Researcher: The target is a DUF982 domain-containing protein from Achromobacter.

Target sequence: MRSIPHADAIAFRGQLASFEFPSTARDARQAARTWFEAAPDMSPAQYRDQLFIEHCKGKADSPLERRIRRDAFKQAFALAMGHIVVEEARLHALPA

Starting nanobody, numbered sequentially along the chain: EVQLVESGGGLVQAGGSLRLSCVASGIILSFLGAAWYRQPPGNERDWVATITRRRIRYADSVKGRFTVSRDNAKNTLYLQMNSLEPEDTATYYCWDRWLDIWGQGTLVTVSS

Predicted complex (target, then binder):
């Protein structure tokens, strides 16, 4: 059920998953903010993956649904991290 | 090319001091935080200290003896180690927590 080119299908699927899994995107954004603020001794990817496992507790996802949810979580986390990086770069421009 | 390079290790007597440096190229070191780790001979890497914009945290075993600082102009992170003990003998590593990049390490040997 994919008439869209593979690269476009991945991007489209991530967009669609954000609409279908709004709590997933919200939790991913919160995870990125928490990684930045609480500063756990983990890389962003390590923390993201740990929080995705916790986010999925109690969810009865099929294998396909779980993959889509993971992609949505990763994309929302990456976008939130990009916003954090831009804001921090803006704050650092003055003190350099 | 992105690199972290530690230096300043060597042989020192117990009670002595050393200052380690971690120089970064290709990135802004500790932009979203960095850490020092150490690996005693034959053991796993242990956390030593973490520095972010908001705070610096230390392992209990080094509090009061070790100090982390940063020189943004030189893109360098420092670990000042005072009152060294033989248990501090290890290879010390610098880690950028955002990019998950490690240096090659610098050996510190503390003799009695």
């Amino acid at each position: 059920m994919r008439s869209i080119p593979h690269a476009d299908a991945i991007a489209f699927r991530g967009q669609l998953a954000s609409f279908e899994f709004p709590s997933t995107a919200r939790d991913a954004r919160q995870a990125a903010r928490t990684w930045f603020e609480a500063a756990p001794d983990m890389s962003p990817a390590q923390y993201r993956d740990q929080l995705f496992i916790e986010h999925c507790k109690g969810k009865a996802d099929s294998p396909l649904e779980r993959r889509i949810r993971r992609d949505a979580f990763k994309q929302a986390f990456a976008l939130a991290m990009g916003h954090i990086v831009v804001e921090e770069a803006r704050l650092h421009a003055l003190p350099a | 090319e992105v690199q972290l390079v530690e230096s300043g290790g060597g042989l020192v007597q117990a009670g002595g001091s050393l200052r380690l440096s971690c120089v970064a190229s290709g990135i802004i070191l500790s932009f979203l935080g960095a850490a020092w780790y150490r690996q005693p001979p034959g053991n796993e890497r242990d956390w030593v200290a973490t520095i972010t914009r908001r705070r610096i945290r230390y392992a209990d075993s080094v509090k009061g003896r070790f100090t982390v600082s940063r020189d943004n102009a030189k893109n360098t992170l420092y670990l000042q180690m005072n009152s060294l003990e033989p248990e501090d003998t290890a290879t010390y590593y610098c880690w950028d927590r955002w990019l998950d990049i490690w240096g090659q390490g610098t050996l510190v040997t503390v003799s009695s």

Modeller: All structures and effects here come from computed predictions, and none has been confirmed by experiment.

Researcher: What happens if we change the binder's Trp98 to Val?

Modeller: That mutant is predicted to destabilize the complex. Trp98, in CDR3, rests against the target's Val85, while the mutant has no reliable docked position. Valine is hydrophobic too, but may be too short to replace the broad ring. The starting design stays as the parent, the best so far and the base for further edits.

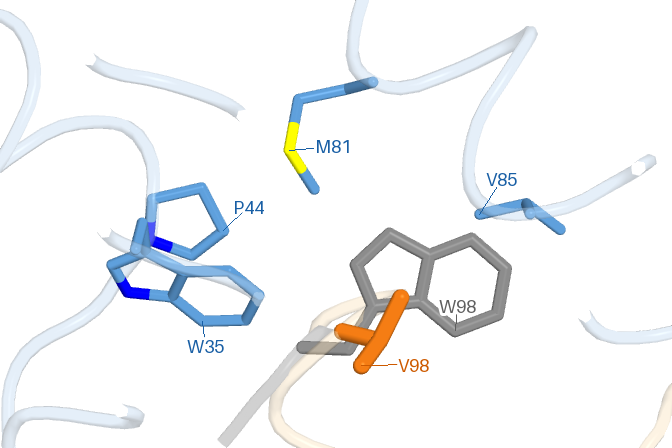
Trp98 to Val near target Trp35, Pro44, Met81 and Val85, with the old side chain gray, the new one orange and target residues blue. Dashes in these pictures mark polar contacts in a single prediction; the description keeps to bonds found in a majority of the models.

Researcher: What about Phe31 to Thr together with Trp95 to Asn?

Modeller: The pair is predicted to destabilize the complex. Phe31 in CDR1 lies on the target's helical Val85, Glu88, Ala89 and His92, and Trp95 in CDR3 covers its loop at Asp41, Met42 and Ser43. Smaller polar residues would bury less surface, but the mutant cannot be placed confidently, and neither edit can be singled out.

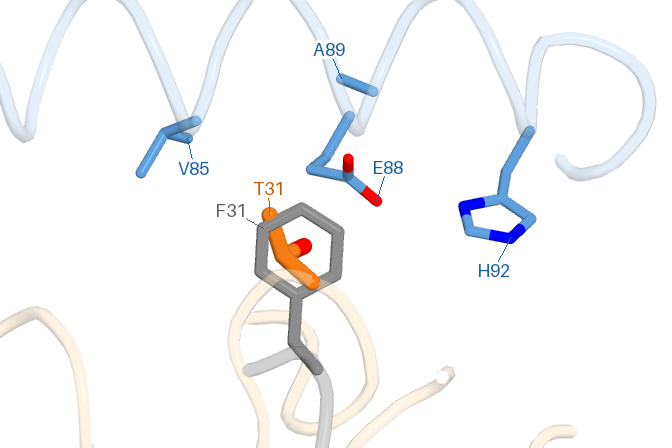
Phe31 to Thr beside target Val85, Glu88, Ala89 and His92.

Researcher: And Leu32 to Phe?

Modeller: It is predicted to destabilize the complex, and is dropped. Leu32 in CDR1 nestles against the target's Trp35, Phe36 and Glu88. No dependable pose emerges with phenylalanine, whose rigid ring may be too bulky for that space.

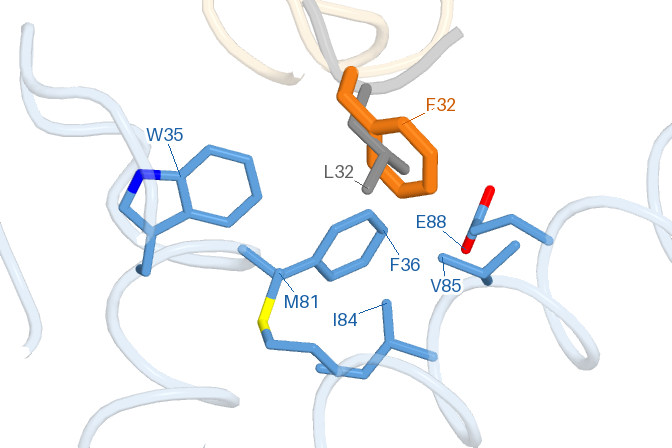
Leu32 to Phe among target Trp35, Phe36, Met81, Ile84, Val85 and Glu88.

Researcher: How does Phe31 to Leu fare?

Modeller: This edit is predicted to stabilize the complex greatly, and the mutant becomes the parent. Leucine keeps the contacts with target Glu88 and His92 but gives up Val85 and Ala89. Meanwhile the binder's Ile28 and framework Asn72 reach target His92, and Leu32 reaches target Ile84. I infer that a smaller hydrophobic side chain lets its neighbours settle closer to the helix.

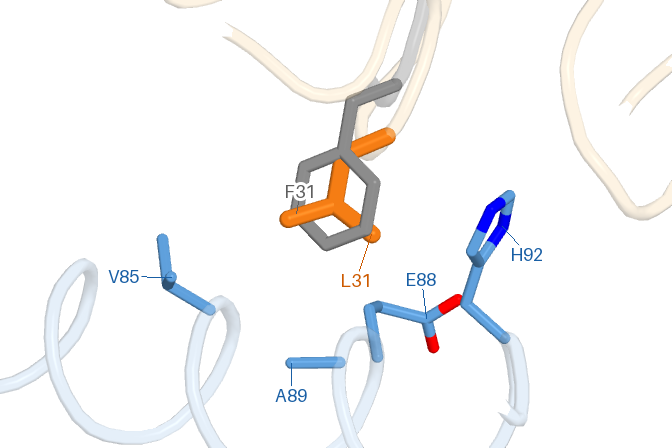
Phe31 to Leu beside target Val85, Glu88, Ala89 and His92.

Researcher: On that parent, what do Trp95 to Asp and Arg97 to Lys do?

Modeller: Together they are predicted to destabilize the complex severely, leaving no credible pose. Arg97 in CDR3 hydrogen-bonds to the backbone of target Trp35 and Pro40 and leans on Trp35 and Ala39. Lysine keeps the charge but lacks arginine's forked hydrogen-bonding tip. Aspartate at 95 would replace a ring with a negative charge near target Asp41. Either could be responsible.

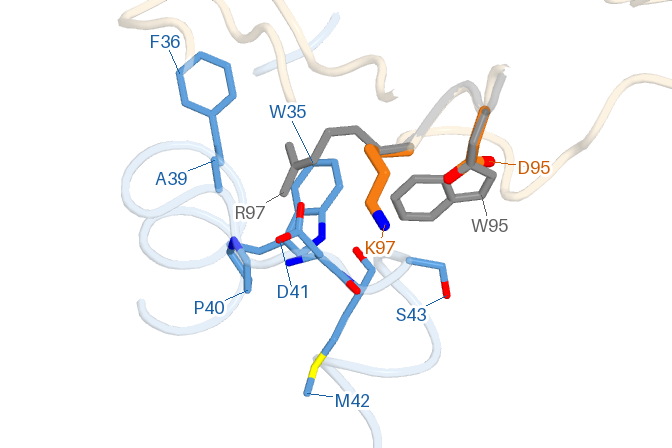
Arg97 to Lys and Trp95 to Asp, laid onto the parent's pose, with target Trp35, Phe36 and Ala39 through Ser43.

Researcher: What comes of Ile28 to Leu?

Modeller: The prediction is that it destabilizes the complex. Ile28 in CDR1 touches the target's His92 and Leu94, whereas leucine retains only His92. The binder's Arg53 picks up target Leu91, evidently without compensating. Isoleucine's branching may suit this edge better, and it stays.

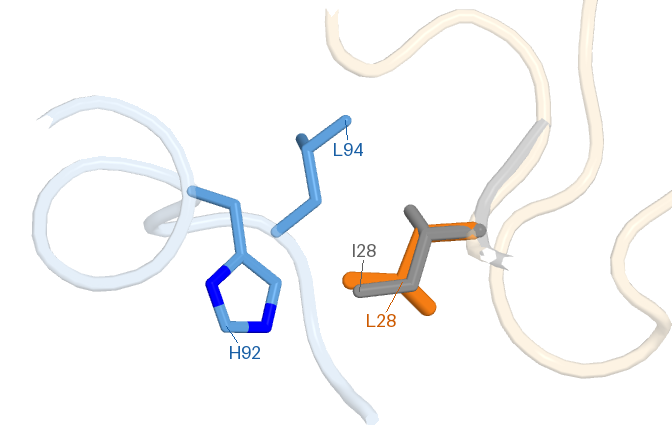
Ile28 to Leu near target His92 and Leu94.

Researcher: Suppose Leu32 to Phe comes with Arg97 to Met?

Modeller: A large destabilization is predicted, with no trustworthy pose. In this parent, Leu32 fits among target Trp35, Phe36, Ile84, Val85 and Glu88, and methionine at 97 cannot donate arginine's hydrogen bonds to the target backbone. Phenylalanine was already unfavorable alone in the starting design, so methionine's share is unclear.

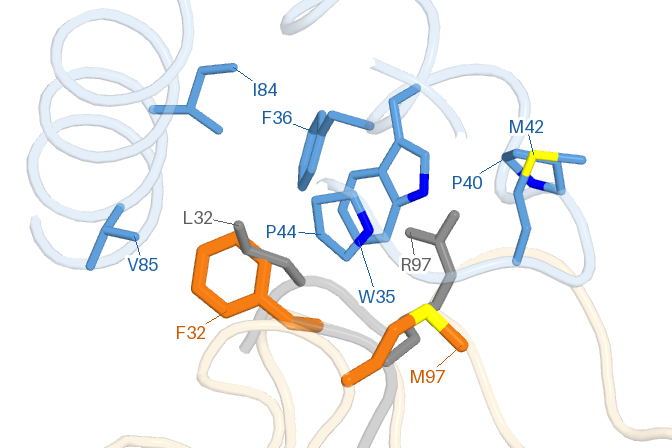
Leu32 to Phe and Arg97 to Met with target Trp35, Phe36, Pro40, Met42, Pro44, Ile84 and Val85.

Researcher: What is the effect of Arg57 to Gly?

Modeller: It is predicted to destabilize the complex. Arg57 in CDR2 forms a salt bridge with target Asp41 and a hydrogen bond to the backbone of target Ala39. Glycine makes no lasting contact, and the binder's Trp95 also loses touch with Asp41. The arginine probably helps hold this acidic loop against the binder, and it is retained.

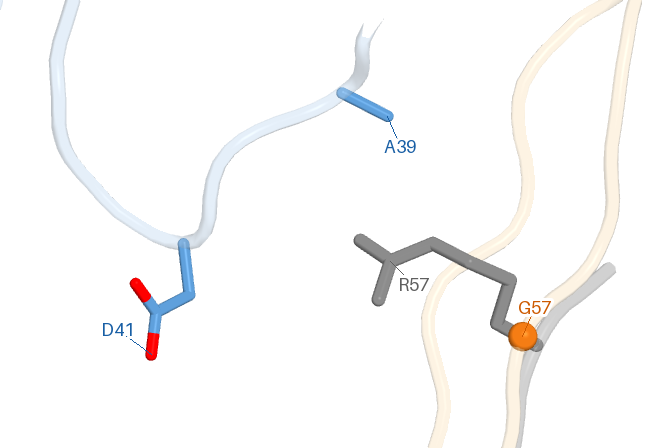
Arg57 to Gly near target Ala39 and Asp41.

Researcher: And Leu31 to Gln?

Modeller: That is predicted to destabilize the complex strongly. Leu31 lies against target Glu88 and His92, while the glutamine mutant finds no convincing placement. Although those target residues are polar, leucine presumably covers their nonpolar portions, where an amide could lose its water without finding hydrogen-bond partners.

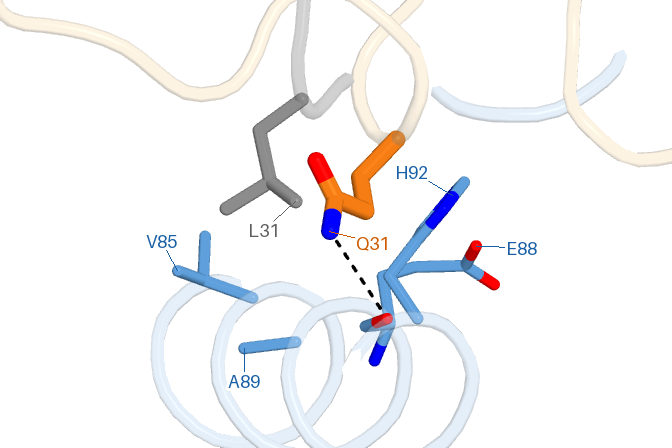
Leu31 to Gln beside target Val85, Glu88, Ala89 and His92.

Researcher: How about Asp100 to Ile?

Modeller: The complex is predicted to be far less stable. Asp100 in CDR3 simply touches target Ser43, and the mutant's pose is uncertain. That contact hardly explains so large an effect. Aspartate might support the loop's shape or balance the charge of the binder's nearby Arg97.

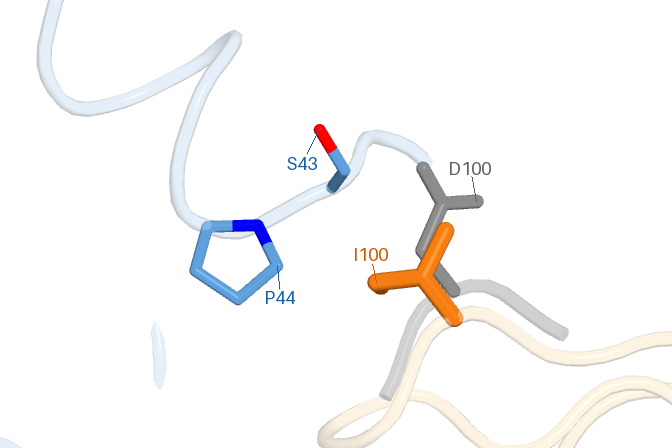
Asp100 to Ile near target Ser43 and Pro44.

Researcher: What if Leu32 to Phe is paired with Trp98 to Met?

Modeller: This mutant is predicted to destabilize the complex sharply, so the parent stands. Leu32's fit by target Trp35 and Phe36 and Trp98's contact with target Val85 are altered at once, and no reliable pose results. Crowding at 32 could be enough, so we learn little about methionine at 98.

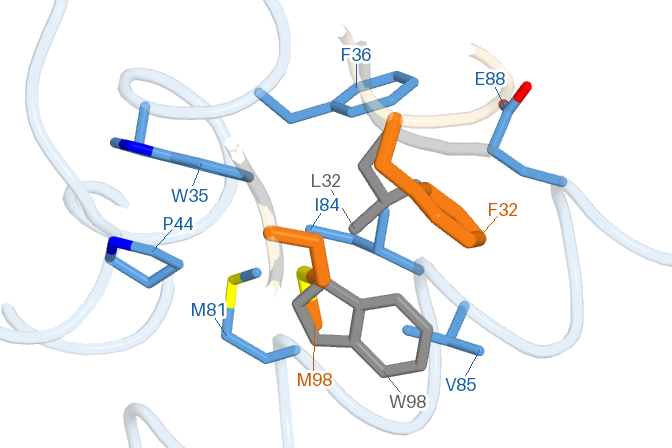
Leu32 to Phe and Trp98 to Met with target Trp35, Phe36, Pro44, Met81, Ile84, Val85 and Glu88.

Researcher: What do Arg55 to Leu and Trp98 to Phe give?

Modeller: They are predicted to stabilize the complex, and both pass into the new parent. Where Trp98 touched only target Val85, phenylalanine also meets Trp35, Pro44 and Met81, suggesting that the smaller ring fits deeper into this hydrophobic pocket. In CDR2, position 55 trades a hydrogen bond to the backbone of target Ala38 for packing against Ala39. The binder's Arg57 takes over the bond to Ala38, and its Arg53 gains contact with target Leu91. The benefit cannot be divided between the two edits.

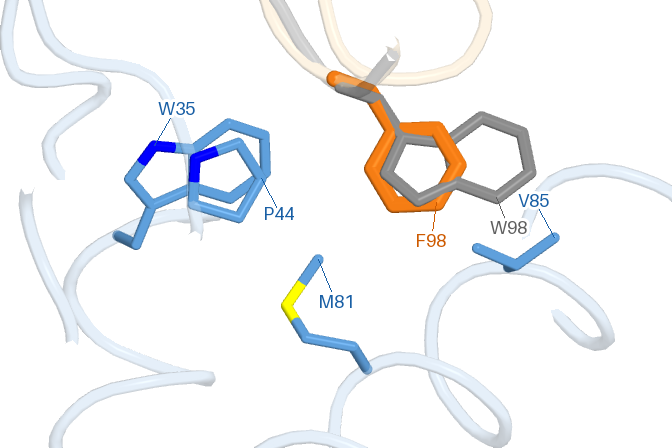
Trp98 to Phe among target Trp35, Pro44, Met81 and Val85.

Researcher: From there, what about Arg53 to Gly with Leu55 to Lys?

Modeller: The predicted result is a heavily destabilized complex with no clear pose. Glycine removes the side chain of Arg53 in CDR2, which forms a salt bridge with target Glu88 and touches Leu91. Lysine brings a charge where Leu55 meets target Ala39. Since position 55 previously held a positive arginine, I suspect the lost salt bridge more, but this mutant cannot settle that.

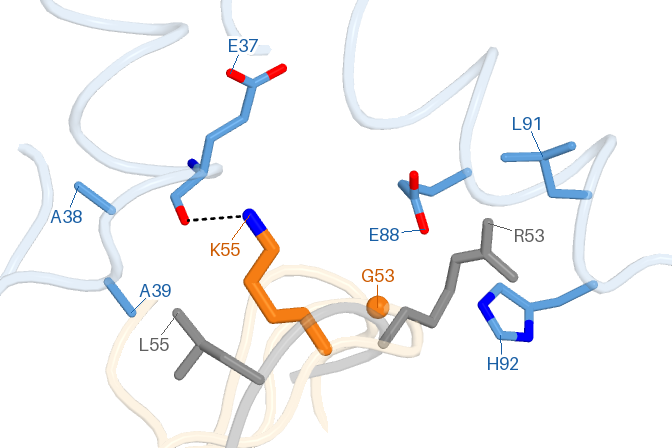
Arg53 to Gly and Leu55 to Lys with target Glu37, Ala38, Ala39, Glu88, Leu91 and His92.

Researcher: And Arg54 to Trp alongside Phe98 to Leu?

Modeller: These are predicted to destabilize the complex greatly, and the mutant cannot be docked with confidence. Arg54 in CDR2 only grazes target Phe36 in this parent, whereas Phe98 occupies the pocket lined by target Trp35, Pro44, Met81 and Val85. Leucine may underfill that pocket, or tryptophan may be too large at 54.

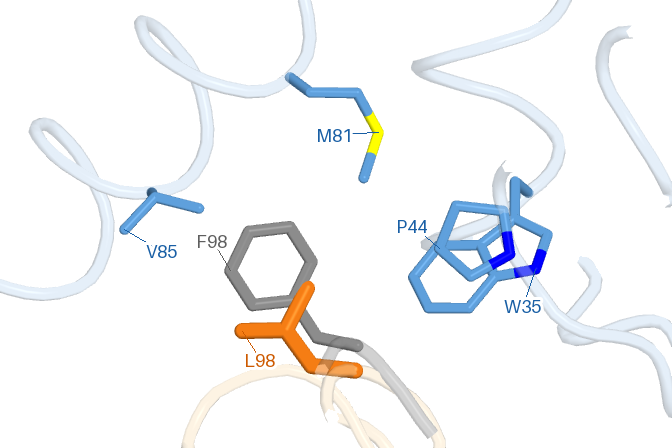
Phe98 to Leu among target Trp35, Pro44, Met81 and Val85.

Researcher: What does Phe98 to Ile do on its own?

Modeller: It is predicted to destabilize the complex by a wide margin. Phenylalanine's packing against target Trp35, Pro44, Met81 and Val85 gives way to an uncertain pose. Taken with the valine mutant, this suggests that hydrophobicity is not enough and the pocket prefers a flat aromatic ring. Phe98 stays.

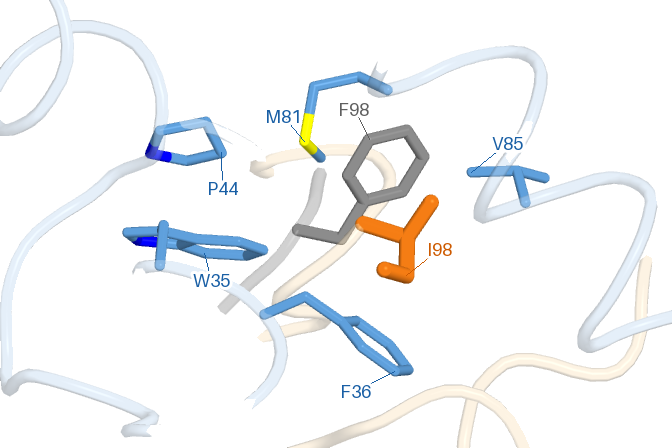
Phe98 to Ile among target Trp35, Phe36, Pro44, Met81 and Val85.

Researcher: How does Leu32 to Arg turn out?

Modeller: Strong destabilization is predicted, with no dependable pose. Arginine could in principle pair with target Glu88, but leucine's other neighbours are the target's hydrophobic Trp35, Phe36, Ile84 and Val85. Burying a long, charged side chain there is probably costly. Like phenylalanine, it is also larger than leucine.

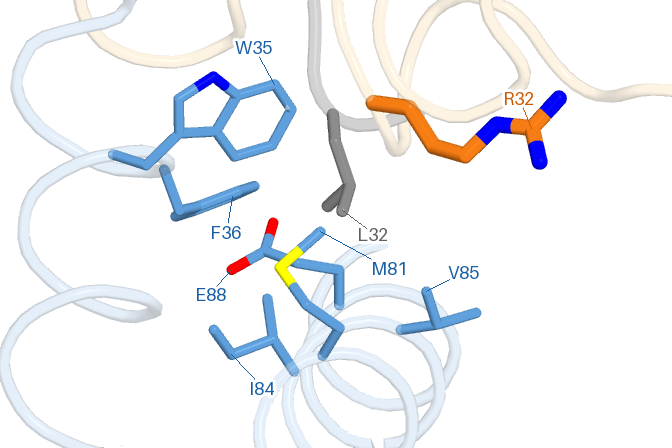
Leu32 to Arg among target Trp35, Phe36, Met81, Ile84, Val85 and Glu88.

Researcher: What about Arg54 to Met?

Modeller: This edit is predicted to stabilize the complex and is kept. Arg54 formed a salt bridge with target Glu37 in the starting design, but in the parent it merely brushes target Phe36. Methionine packs against both Phe36 and Glu37. With that salt bridge already gone, a flexible nonpolar chain seems to make better use of the position.

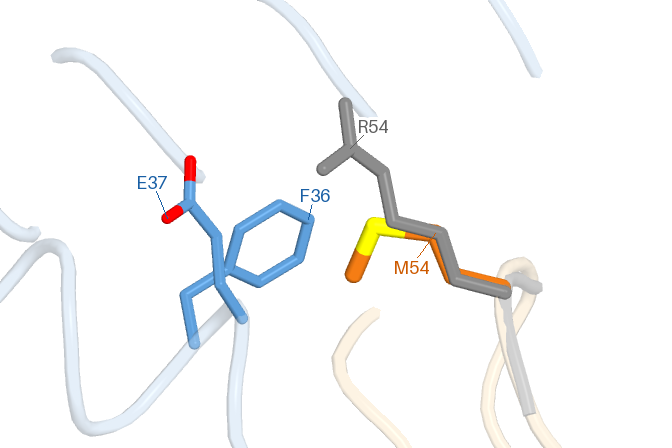
Arg54 to Met beside target Phe36 and Glu37.

Researcher: Which design comes out best overall?

Modeller: The one carrying Phe31 to Leu, Arg54 to Met, Arg55 to Leu and Trp98 to Phe. Its complex is predicted to be far more stable than the starting one, though confidence in the modelled interface is only moderate.

Final sequence: EVQLVESGGGLVQAGGSLRLSCVASGIILSLLGAAWYRQPPGNERDWVATITRMLIRYADSVKGRFTVSRDNAKNTLYLQMNSLEPEDTATYYCWDRFLDIWGQGTLVTVSS

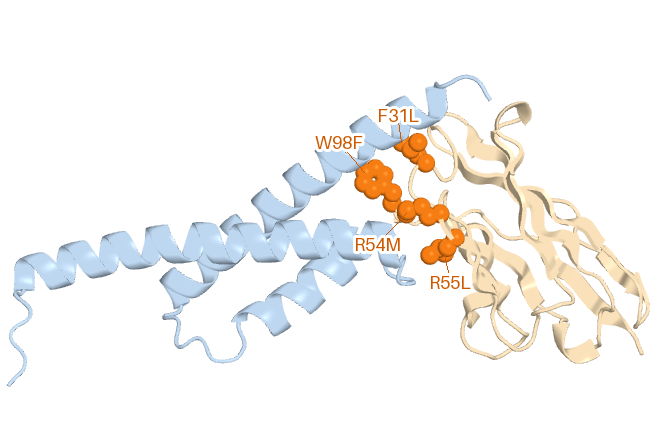
The whole final complex, with the target pale blue, the binder pale orange and side chains that differ from the start as orange spheres.

Researcher: So what does this target want from a binder?

Modeller: The predictions favor well-fitted hydrophobic side chains against its helices. That means an aromatic at binder position 98, with phenylalanine reaching target Trp35, Pro44, Met81 and Val85, and leucine at 32 against Trp35, Phe36 and Ile84. Around the edges they favor Ile28 by target His92, Leu31 by Glu88 and Met54 on Phe36. Leu55 on target Ala39 has support only in combination with Phe98.

They also favor polar anchors, especially the binder's Arg57 for target Asp41 and the adjacent backbone. The binder's Arg53 pairs with target Glu88, Arg97 bonds to the backbone of Trp35 and Pro40, and Trp95 covers Asp41 through Ser43, although these were changed only in paired edits. Framework Trp47 and CDR2 Thr50 also meet target Asp41 but were never varied.

The predictions argue against extra bulk or charge at binder position 32, a bulky ring or polar side chain at 31, valine or isoleucine at 98, removing the side chain at 57, and replacing Asp100 with a hydrophobic residue such as isoleucine.